The target is an HTH hxlR-type domain-containing protein from Alphaproteobacteria.

Target sequence: MIIQESSETPGISLDPATCPVRHVLDGVSDKWSILVMAALHLSARRFSELRRDIPDLSQKVLTQTLRKLERDGLIERIVTPTAPPRVDYLLRPLGQSLFARFSPLATWAIEHRAEIDAARSMYDARK

Starting nanobody (VHH) sequence: EVQLVESGGGLVQAGGSLGLSCSASGLTLSLALTGWYRQAPGKQREFVARIAIDGITEYADTVKGRFTISRDNAKNTVYLQMNSLKPEDTAVYYCSSQALFGPEYWGQGTLVTVSS

Structure prediction before any mutation:
């Protein structure tokens, strides 16, 4: 991985699709991905249960989020051949590992919100 | 509509125990950072205990070893077990829950009175 940079191609090594840090931070650290992993970290869930757990998440966005997480190996879609078929989503070990890194960060953000807001207000008061 | 409802407050003798519960509707507590705060008359509201989404707990120094926070995800309820109560623990206890990527919610409070 080497770096110089032109804006058009270069950097095969600088392509976001091939950079592992950028891939994770840009691709699966969004609000909906984190909420779905959080909902799955304790137990497998059906699609309808995920919608109930995250009520402001639309069906379209949930579908897109699940496909993305499955493509990255973070969750598994499990079909049980009943009548009708039962579909469950499960957080895979890789997804559990990733969520374990996000959860403390979310707690930190919540705990320090007032301090960050105060700092922003002081900054914004400067002209 | 999100509601947090505290229960279990009351009068207890010093040295005694009391269990509080906070039941939520409209909010999944396993997707929120939930905790307890308390406010004695004439004093500022202070942190007591919280439980993170991943289950890690944190306590104020003044209650460590005496209070235990826990969460029952199936019942969508957070508990505060208070042991070895002191008159200084007398306060209105509030449940607060910060939804992940959402607003902070507060219950109406439950009064705990510890008599000497």
């Amino acid at each position: 991985m080497i770096i110089q940079e032109s804006s058009e191609t270069p950097g095969i090594s600088l392509d976001p699709a091939t950079c592992p840090v950028r891939h994770v931070l840009d691709g699966v650290s969004d609000k909906w991905s984190i909420l779905v992993m959080a909902a799955l970290h304790l137990s497998a869930r059906r699609f309808s249960e995920l919608r109930r757990d995250i009520p402001d998440l639309s069906q379209k966005v949930l579908t897109q989020t699940l496909r993305k997480l499955e493509r990255d190996g973070l969750i598994e879609r499990i079909v049980t051949p009943t009548a009708p078929p039962r579909v469950d989503y499960l957080l895979r070990p890789l997804g559990q590992s990733l969520f374990a890194r996000f959860s403390p960060l979310a707690t930190w953000a919540i705990e320090h919100r007032a301090e960050i807001d105060a700092a922003r207000s002081m900054y914004d008061a400067r002209k | 509509e999100v509601q947090l409802v505290e229960s279990g407050g009351g009068l207890v003798q010093a040295g005694g125990s009391l269990g509080l519960s906070c039941s939520a509707s409209g909010l999944t507590l396993s997707l929120a950072l939930t905790g307890w705060y308390r406010q004695a008359p004439g004093k500022q509201r202070e942190f007591v205990a919280r439980i993170a989404i991943d289950g890690i707990t944190e306590y104020a120094d003044t209650v460590k070893g005496r209070f235990t926070i826990s969460r029952d995800n199936a019942k969508n309820t957070v508990y505060l077990q208070m042991n070895s109560l002191k008159p200084e623990d007398t306060a209105v206890y509030y449940c607060s829950s910060q939804a992940l990527f959402g607003p902070e919610y507060w219950g109406q409070g439950t009064l705990v009175t510890v008599s000497s």

All structures and all effects of mutations are inferred from computed predictions rather than measured.

The first design makes two mutations in the binder, L33F in CDR1 and I53V in CDR2. L33 rests against the target's helical residues T107 and I110, while I53 only grazes target A38, H41, F99 and S103. According to the prediction, the pair makes the binder better at holding the target, and this design becomes the incumbent, on which further mutations are made. F33 keeps both of the leucine's contacts and adds target A106, and V53 settles against target F99. The broader ring probably covers more of the helix surface, though either mutation could account for the gain.

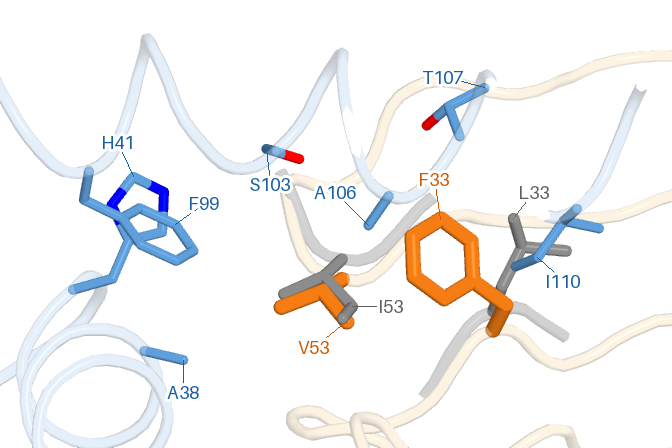
L33F and I53V near target F99, A106, T107 and I110, with old side chains in gray, new ones in orange and target residues in blue. Dashes in these pictures mark polar contacts in a single prediction; only those that persist from model to model count as bonds in the text.

T28R changes a CDR1 threonine that lightly brushes target R52 and D53. The mutant should bind about as the incumbent does, by prediction, and is not carried forward. R28 lies against target D53 and forms a salt bridge with it, but also comes close to the positive charge of target R45. The attraction and repulsion may roughly cancel.

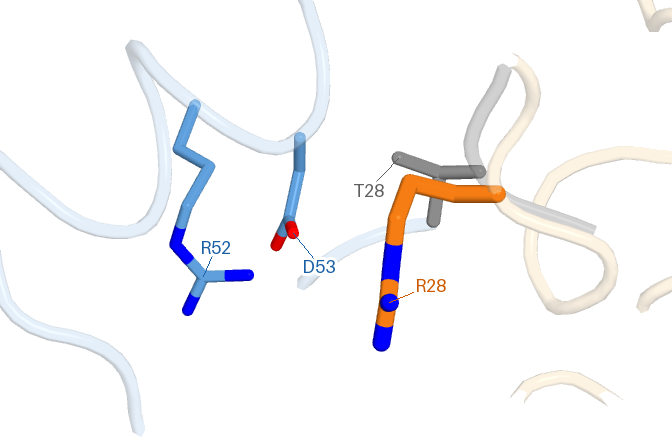
T28R beside target R52 and D53.

S30Y replaces a CDR1 serine that has no lasting contact with the target. With this mutation, the binder is expected to bind more strongly, and the design becomes the incumbent. Y30 lies against target A39, L42, R45 and D53 and hydrogen bonds to the last two. Tyrosine seems to suit this mixed patch because its ring can cover nonpolar surface while its hydroxyl can engage polar groups.

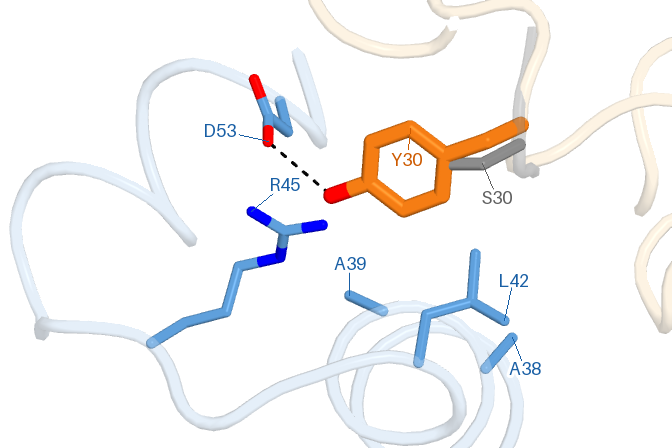
S30Y among target A39, L42, R45 and D53.

The next design combines Y30Q and F33T, replacing the tyrosine bonded to target R45 and D53 and the phenylalanine on target A106, T107 and I110. The prediction has it holding the target less well, so the incumbent stays. Q30 hydrogen bonds to the backbone of target A38 and A39, and T33 retains only target I110. The new bonds apparently do not repay the loss of two rings, whose separate costs are unknown here.

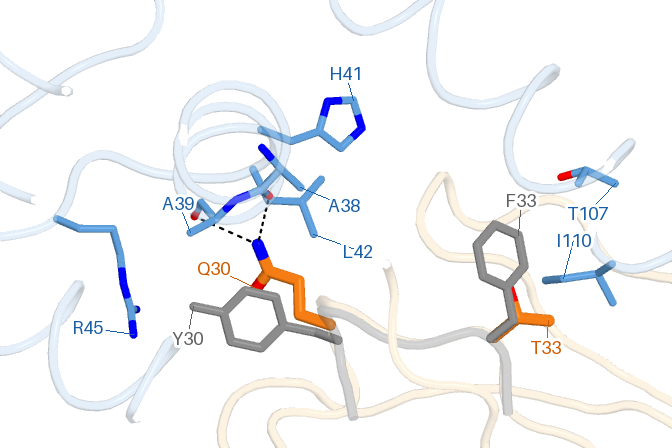
Y30Q and F33T with target A38, A39, R45, T107 and I110.

Q98E and A99P alter neighbors in CDR3. Q98 leans on target I110 and hydrogen bonds to target R113, whereas A99 has no consistent partner. The double mutant is predicted to bind more avidly than the incumbent and takes its place. E98 stays on I110 and now forms a salt bridge with R113, a plausible benefit of adding charge with little change in shape. P99 makes no persistent contact but might stiffen the loop, so the credit cannot be assigned to one mutation.

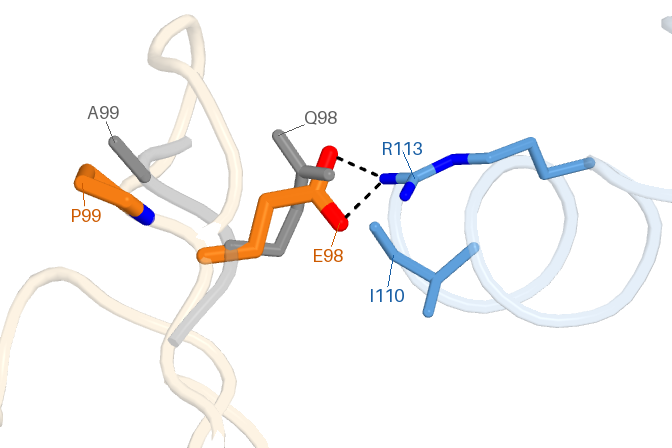
Q98E and A99P with target I110 and R113.

Y30E is paired with E104D. In the incumbent, Y30 covers target A39, R45 and D53, hydrogen bonding to the last two, and E104 in CDR3 just reaches target R113. Edited this way, the binder is expected to bind far less strongly, and both mutations are dropped. No reliable placement on the target emerges, so the new contacts are unknown. Trading the ring for a negative charge near target D53 is a possible cause, but E104D may contribute.

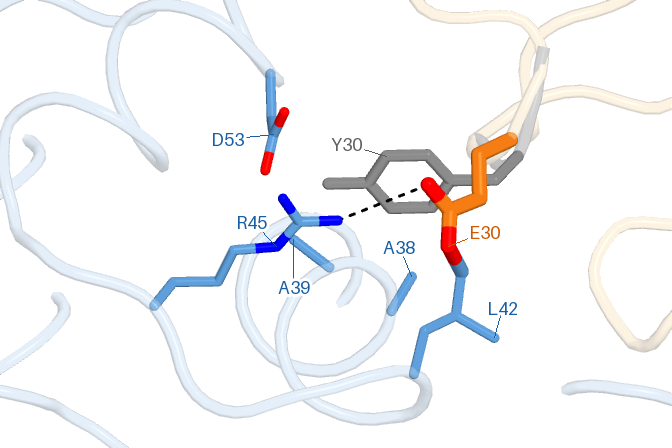
Y30E with target A39, L42, R45 and D53.

L31R changes the CDR1 leucine that sits against target A38, A39 and D53. According to the prediction, it makes the binder far worse at holding the target, and the leucine stays. The modelled complex is too uncertain to show where the arginine goes. Although target D53 offers an opposite charge, the nonpolar surface of the two alanines probably accommodates a long, charged side chain poorly.

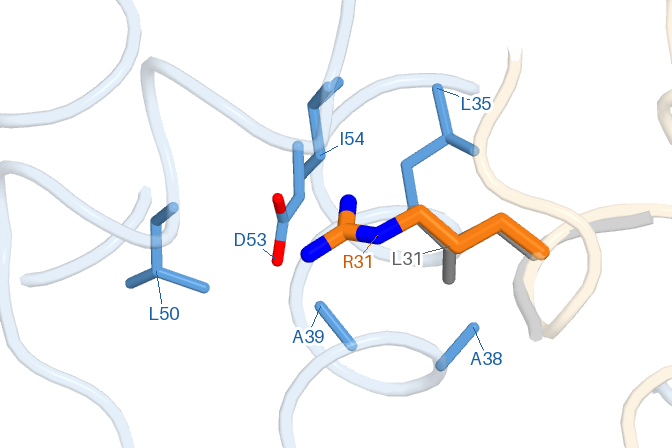
L31R laid onto the incumbent's pose, near target L35, A38, A39 and D53.

T28F comes together with R50Y in CDR2. T28 now rests on target D53 and hydrogen bonds to its backbone, and R50 touches target I110. The mutant should, by prediction, bind far less avidly than the incumbent and is set aside. F28 spreads over target L35, A38, A39, D53 and I54, Y50 finds no stable partner, and the binder shifts. Its Y30 leaves target A39 and R45 for A38, and its L31 picks up target F99. The bulky F28 may push CDR1 out of a favorable arrangement, though losing R50 could also matter.

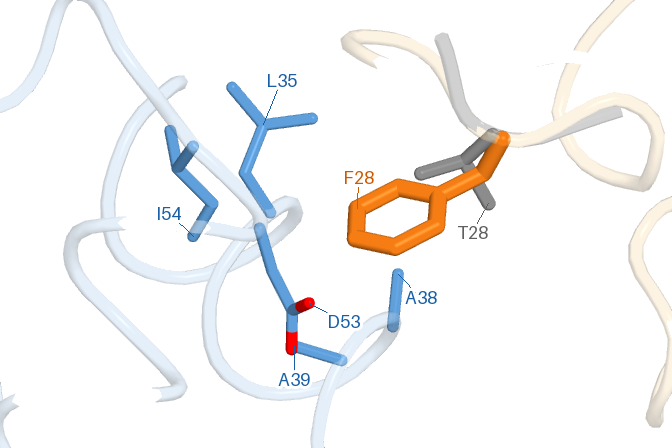
T28F with target L35, A38, A39, D53 and I54, the old binder laid onto the new pose.

Y30R alone replaces the tyrosine that spans target A39, R45 and D53. With arginine here, the binder is computed to bind less strongly, and the incumbent stands. R30 touches target A39 and R45, hydrogen bonds to the backbone of A39 and forms a salt bridge with D53, while binder T28 stops resting on D53. The like charge of target R45 and the loss of the ring likely outweigh the new bridge.

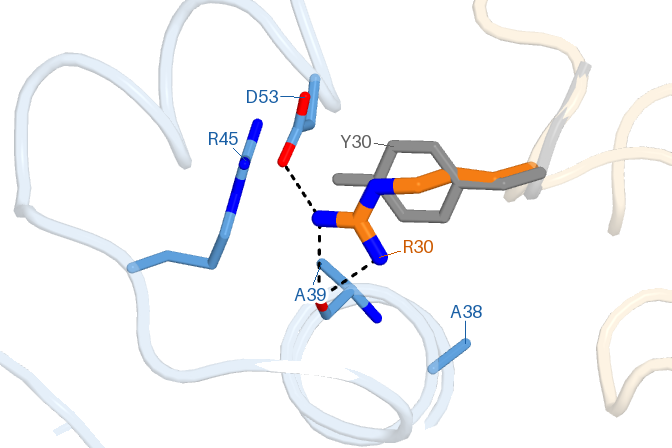
Y30R beside target A38, A39, R45 and D53.

Y30N puts a short amide in place of the same tyrosine and its hydrogen bonds to target R45 and D53. The prediction makes this binder worse at holding the target, so it is not kept. N30 only skims target L42 and appears too short to fill the site. Elsewhere, binder V53 and D54 gain contacts with target F99 and H41 respectively, and binder R50 loses target I110.

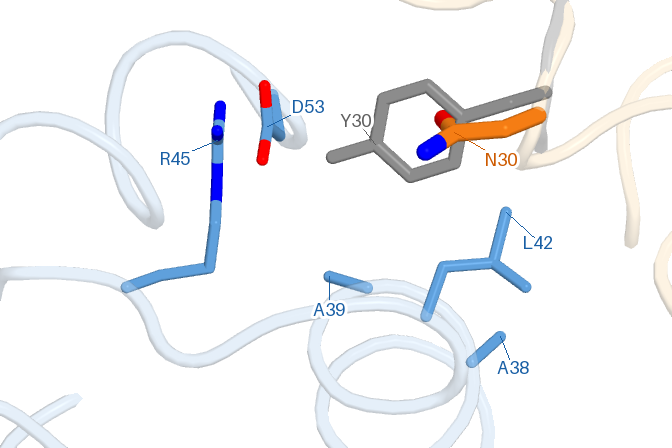
Y30N with target A39, L42, R45 and D53.

E98L and L100V change two CDR3 residues, the glutamate that touches target I110 and pairs with R113, and the leucine that meets target L35. This mutant is predicted to bind far less avidly than the incumbent and is discarded. L98 still reaches I110 but cannot form the salt bridge, V100 has no sustained contact, and binder R50 comes off I110. Losing both a charge pair and a hydrophobic contact probably explains the drop, in unknown shares.

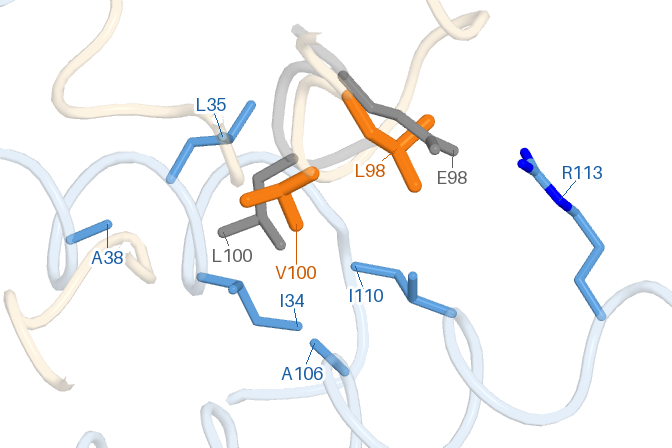
E98L and L100V near target L35, I110 and R113.

T28S removes a methyl group from the threonine that lies on target D53 and bonds to its backbone. So edited, the binder is expected to bind about as strongly as before, and the incumbent is unchanged. S28 makes only glancing contact with D53, which suggests that the threonine's interactions there contribute little.

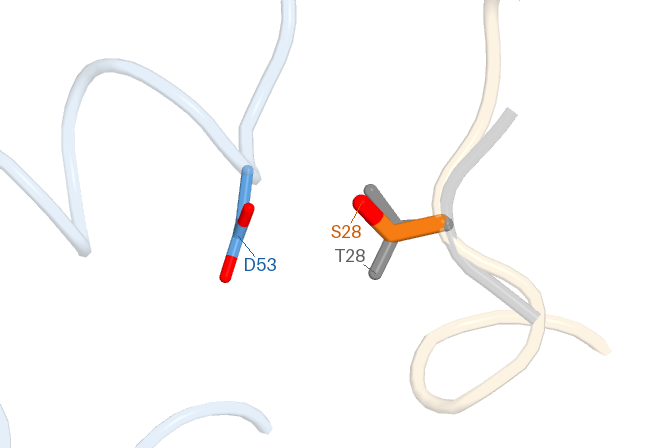
T28S beside target D53.

Y30S and F33H together replace the tyrosine on target A39, R45 and D53 and the phenylalanine on target A106, T107 and I110. According to the prediction, they leave the binder far worse at holding the target, and neither is retained. S30 has no regular contact. H33 hydrogen bonds to T107 and touches I110 but gives up A106, and binder R50 loses I110. The serine undoes an earlier gain, and a smaller, more polar ring at position 33 may add to the cost.

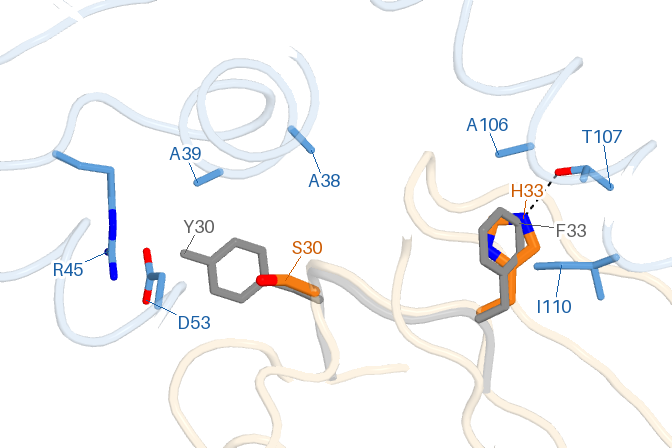
Y30S and F33H with target A39, R45, D53, A106, T107 and I110.

Y30T tries a small, branched side chain where tyrosine meets target A39, R45 and D53. The mutant should bind less avidly than the incumbent in the prediction, and tyrosine stays. Like asparagine, T30 merely brushes target L42. A hydroxyl seems of little use here without the reach and surface of the ring.

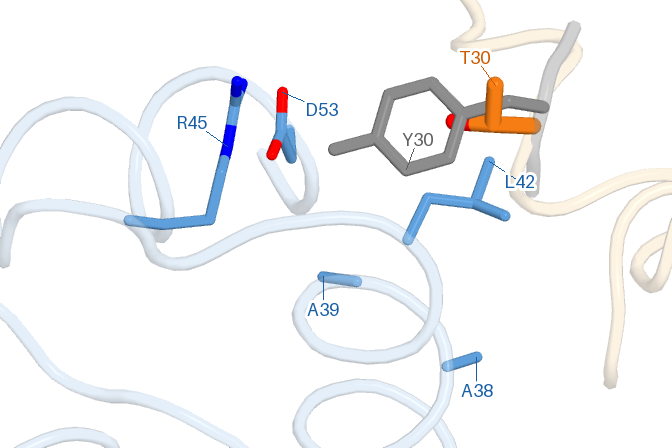
Y30T among target A39, L42, R45 and D53.

Another design joins Y30S to E104S, changing the tyrosine bonded to target R45 and D53 and the glutamate at the fringe of target R113. With both mutations, the binder is computed to bind far less strongly, and the incumbent remains. S30 again fails to engage the target, while S104 gains a hydrogen bond to R113. The missing tyrosine likely accounts for part of the loss, and removing a negative charge near R113 may deepen it despite the new bond.

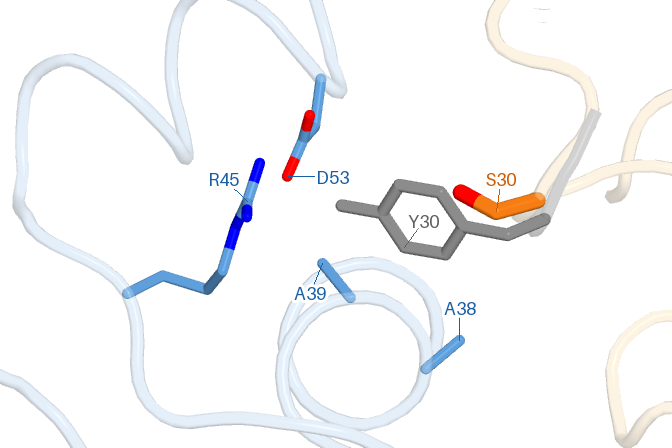
Y30S with target A38, A39, R45 and D53.

A52V in CDR2 is combined with F101P in CDR3. A52 scarcely meets target T107, whereas F101 lies across the target's helical K31, I34 and L35. The prediction has this binder holding the target far less well, and it is not pursued. It yields no trustworthy bound arrangement from which to read contacts. Proline removes a broad hydrophobic surface and constrains the backbone, and valine might crowd position 52, so either could be responsible.

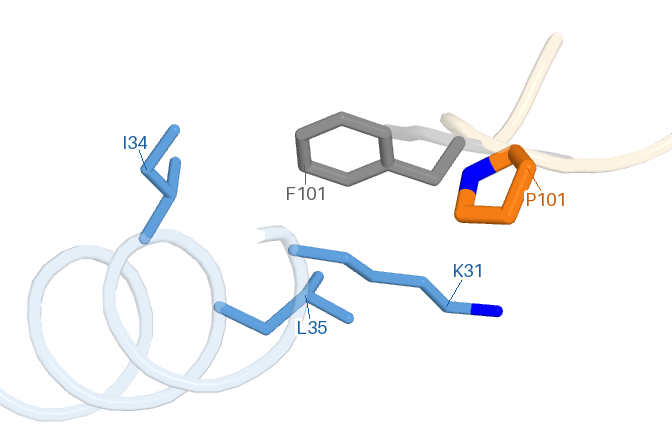
F101P laid onto the incumbent's pose, by target K31, I34 and L35.

F33V and L100I exchange hydrophobic residues for others, at the ring covering target A106, T107 and I110 and the leucine touching target L35. The mutant is expected to bind less avidly than the incumbent and is not adopted. I100 keeps L35, but V33 holds only I110, and binder R50 trades I110 for a salt bridge with target E111. Reduced coverage at position 33 is the likelier cause, although isoleucine's different branching is not tested alone.

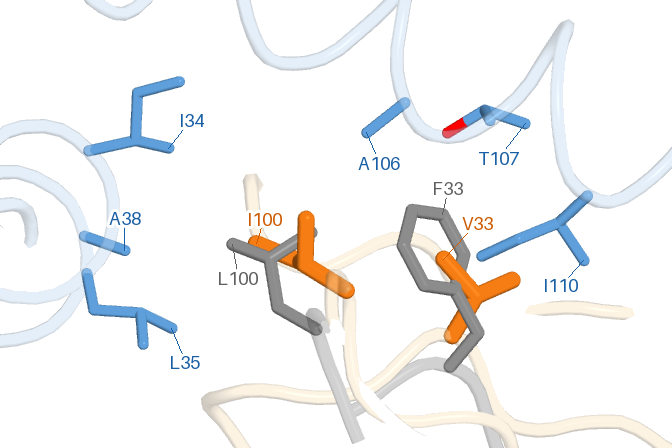
F33V and L100I with target L35, A106, T107 and I110.

The best design overall is the incumbent carrying S30Y, L33F, I53V, Q98E and A99P. It is predicted to bind far better than the starting nanobody, with moderate confidence in the modelled interface.

Final sequence: EVQLVESGGGLVQAGGSLGLSCSASGLTLYLAFTGWYRQAPGKQREFVARIAVDGITEYADTVKGRFTISRDNAKNTVYLQMNSLKPEDTAVYYCSSEPLFGPEYWGQGTLVTVSS

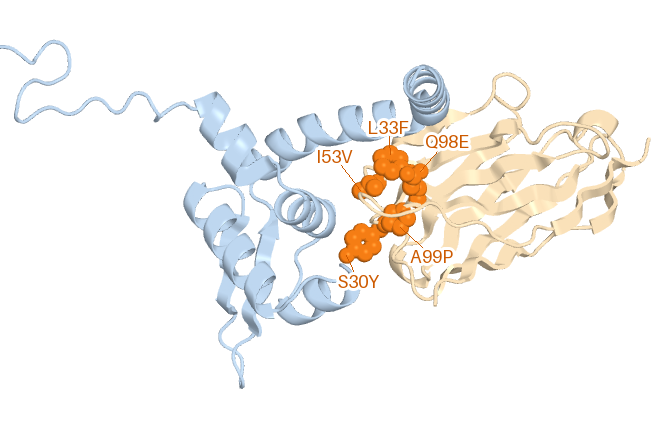
The whole final complex, with the target in pale blue, the binder in pale orange and side chains that differ from the start as orange spheres.

The predictions favor a binder that lays aromatic and aliphatic side chains on the target's helices, supported by a few well-placed polar bonds. The clearest preference is for tyrosine at binder position 30, covering target A39 and bonding to R45 and D53. Serine, threonine, asparagine and arginine each do worse as single changes. Next to it, position 31 strongly favors leucine over arginine against target A38 and A39.

The other favored binder residues are supported only by paired mutations. They are phenylalanine at 33 over target A106, T107 and I110, glutamate at 98 facing target R113, leucine at 100 on target L35, and phenylalanine at 101 across target K31, I34 and L35. Binder V53 and P99 are worth keeping as members of favorable pairs, and binder D54, which hydrogen bonds to target S103, is untested. Binder position 28 tolerates serine or arginine.

The predictions argue against shrinking the hydrophobic side chains that carry the interface, against charged residues at binder positions 30 and 31 and, less certainly, against a bulky ring at 28. A salt bridge from arginine to target D53 brings no predicted gain from either position 28 or 30, probably because target R45 is so close.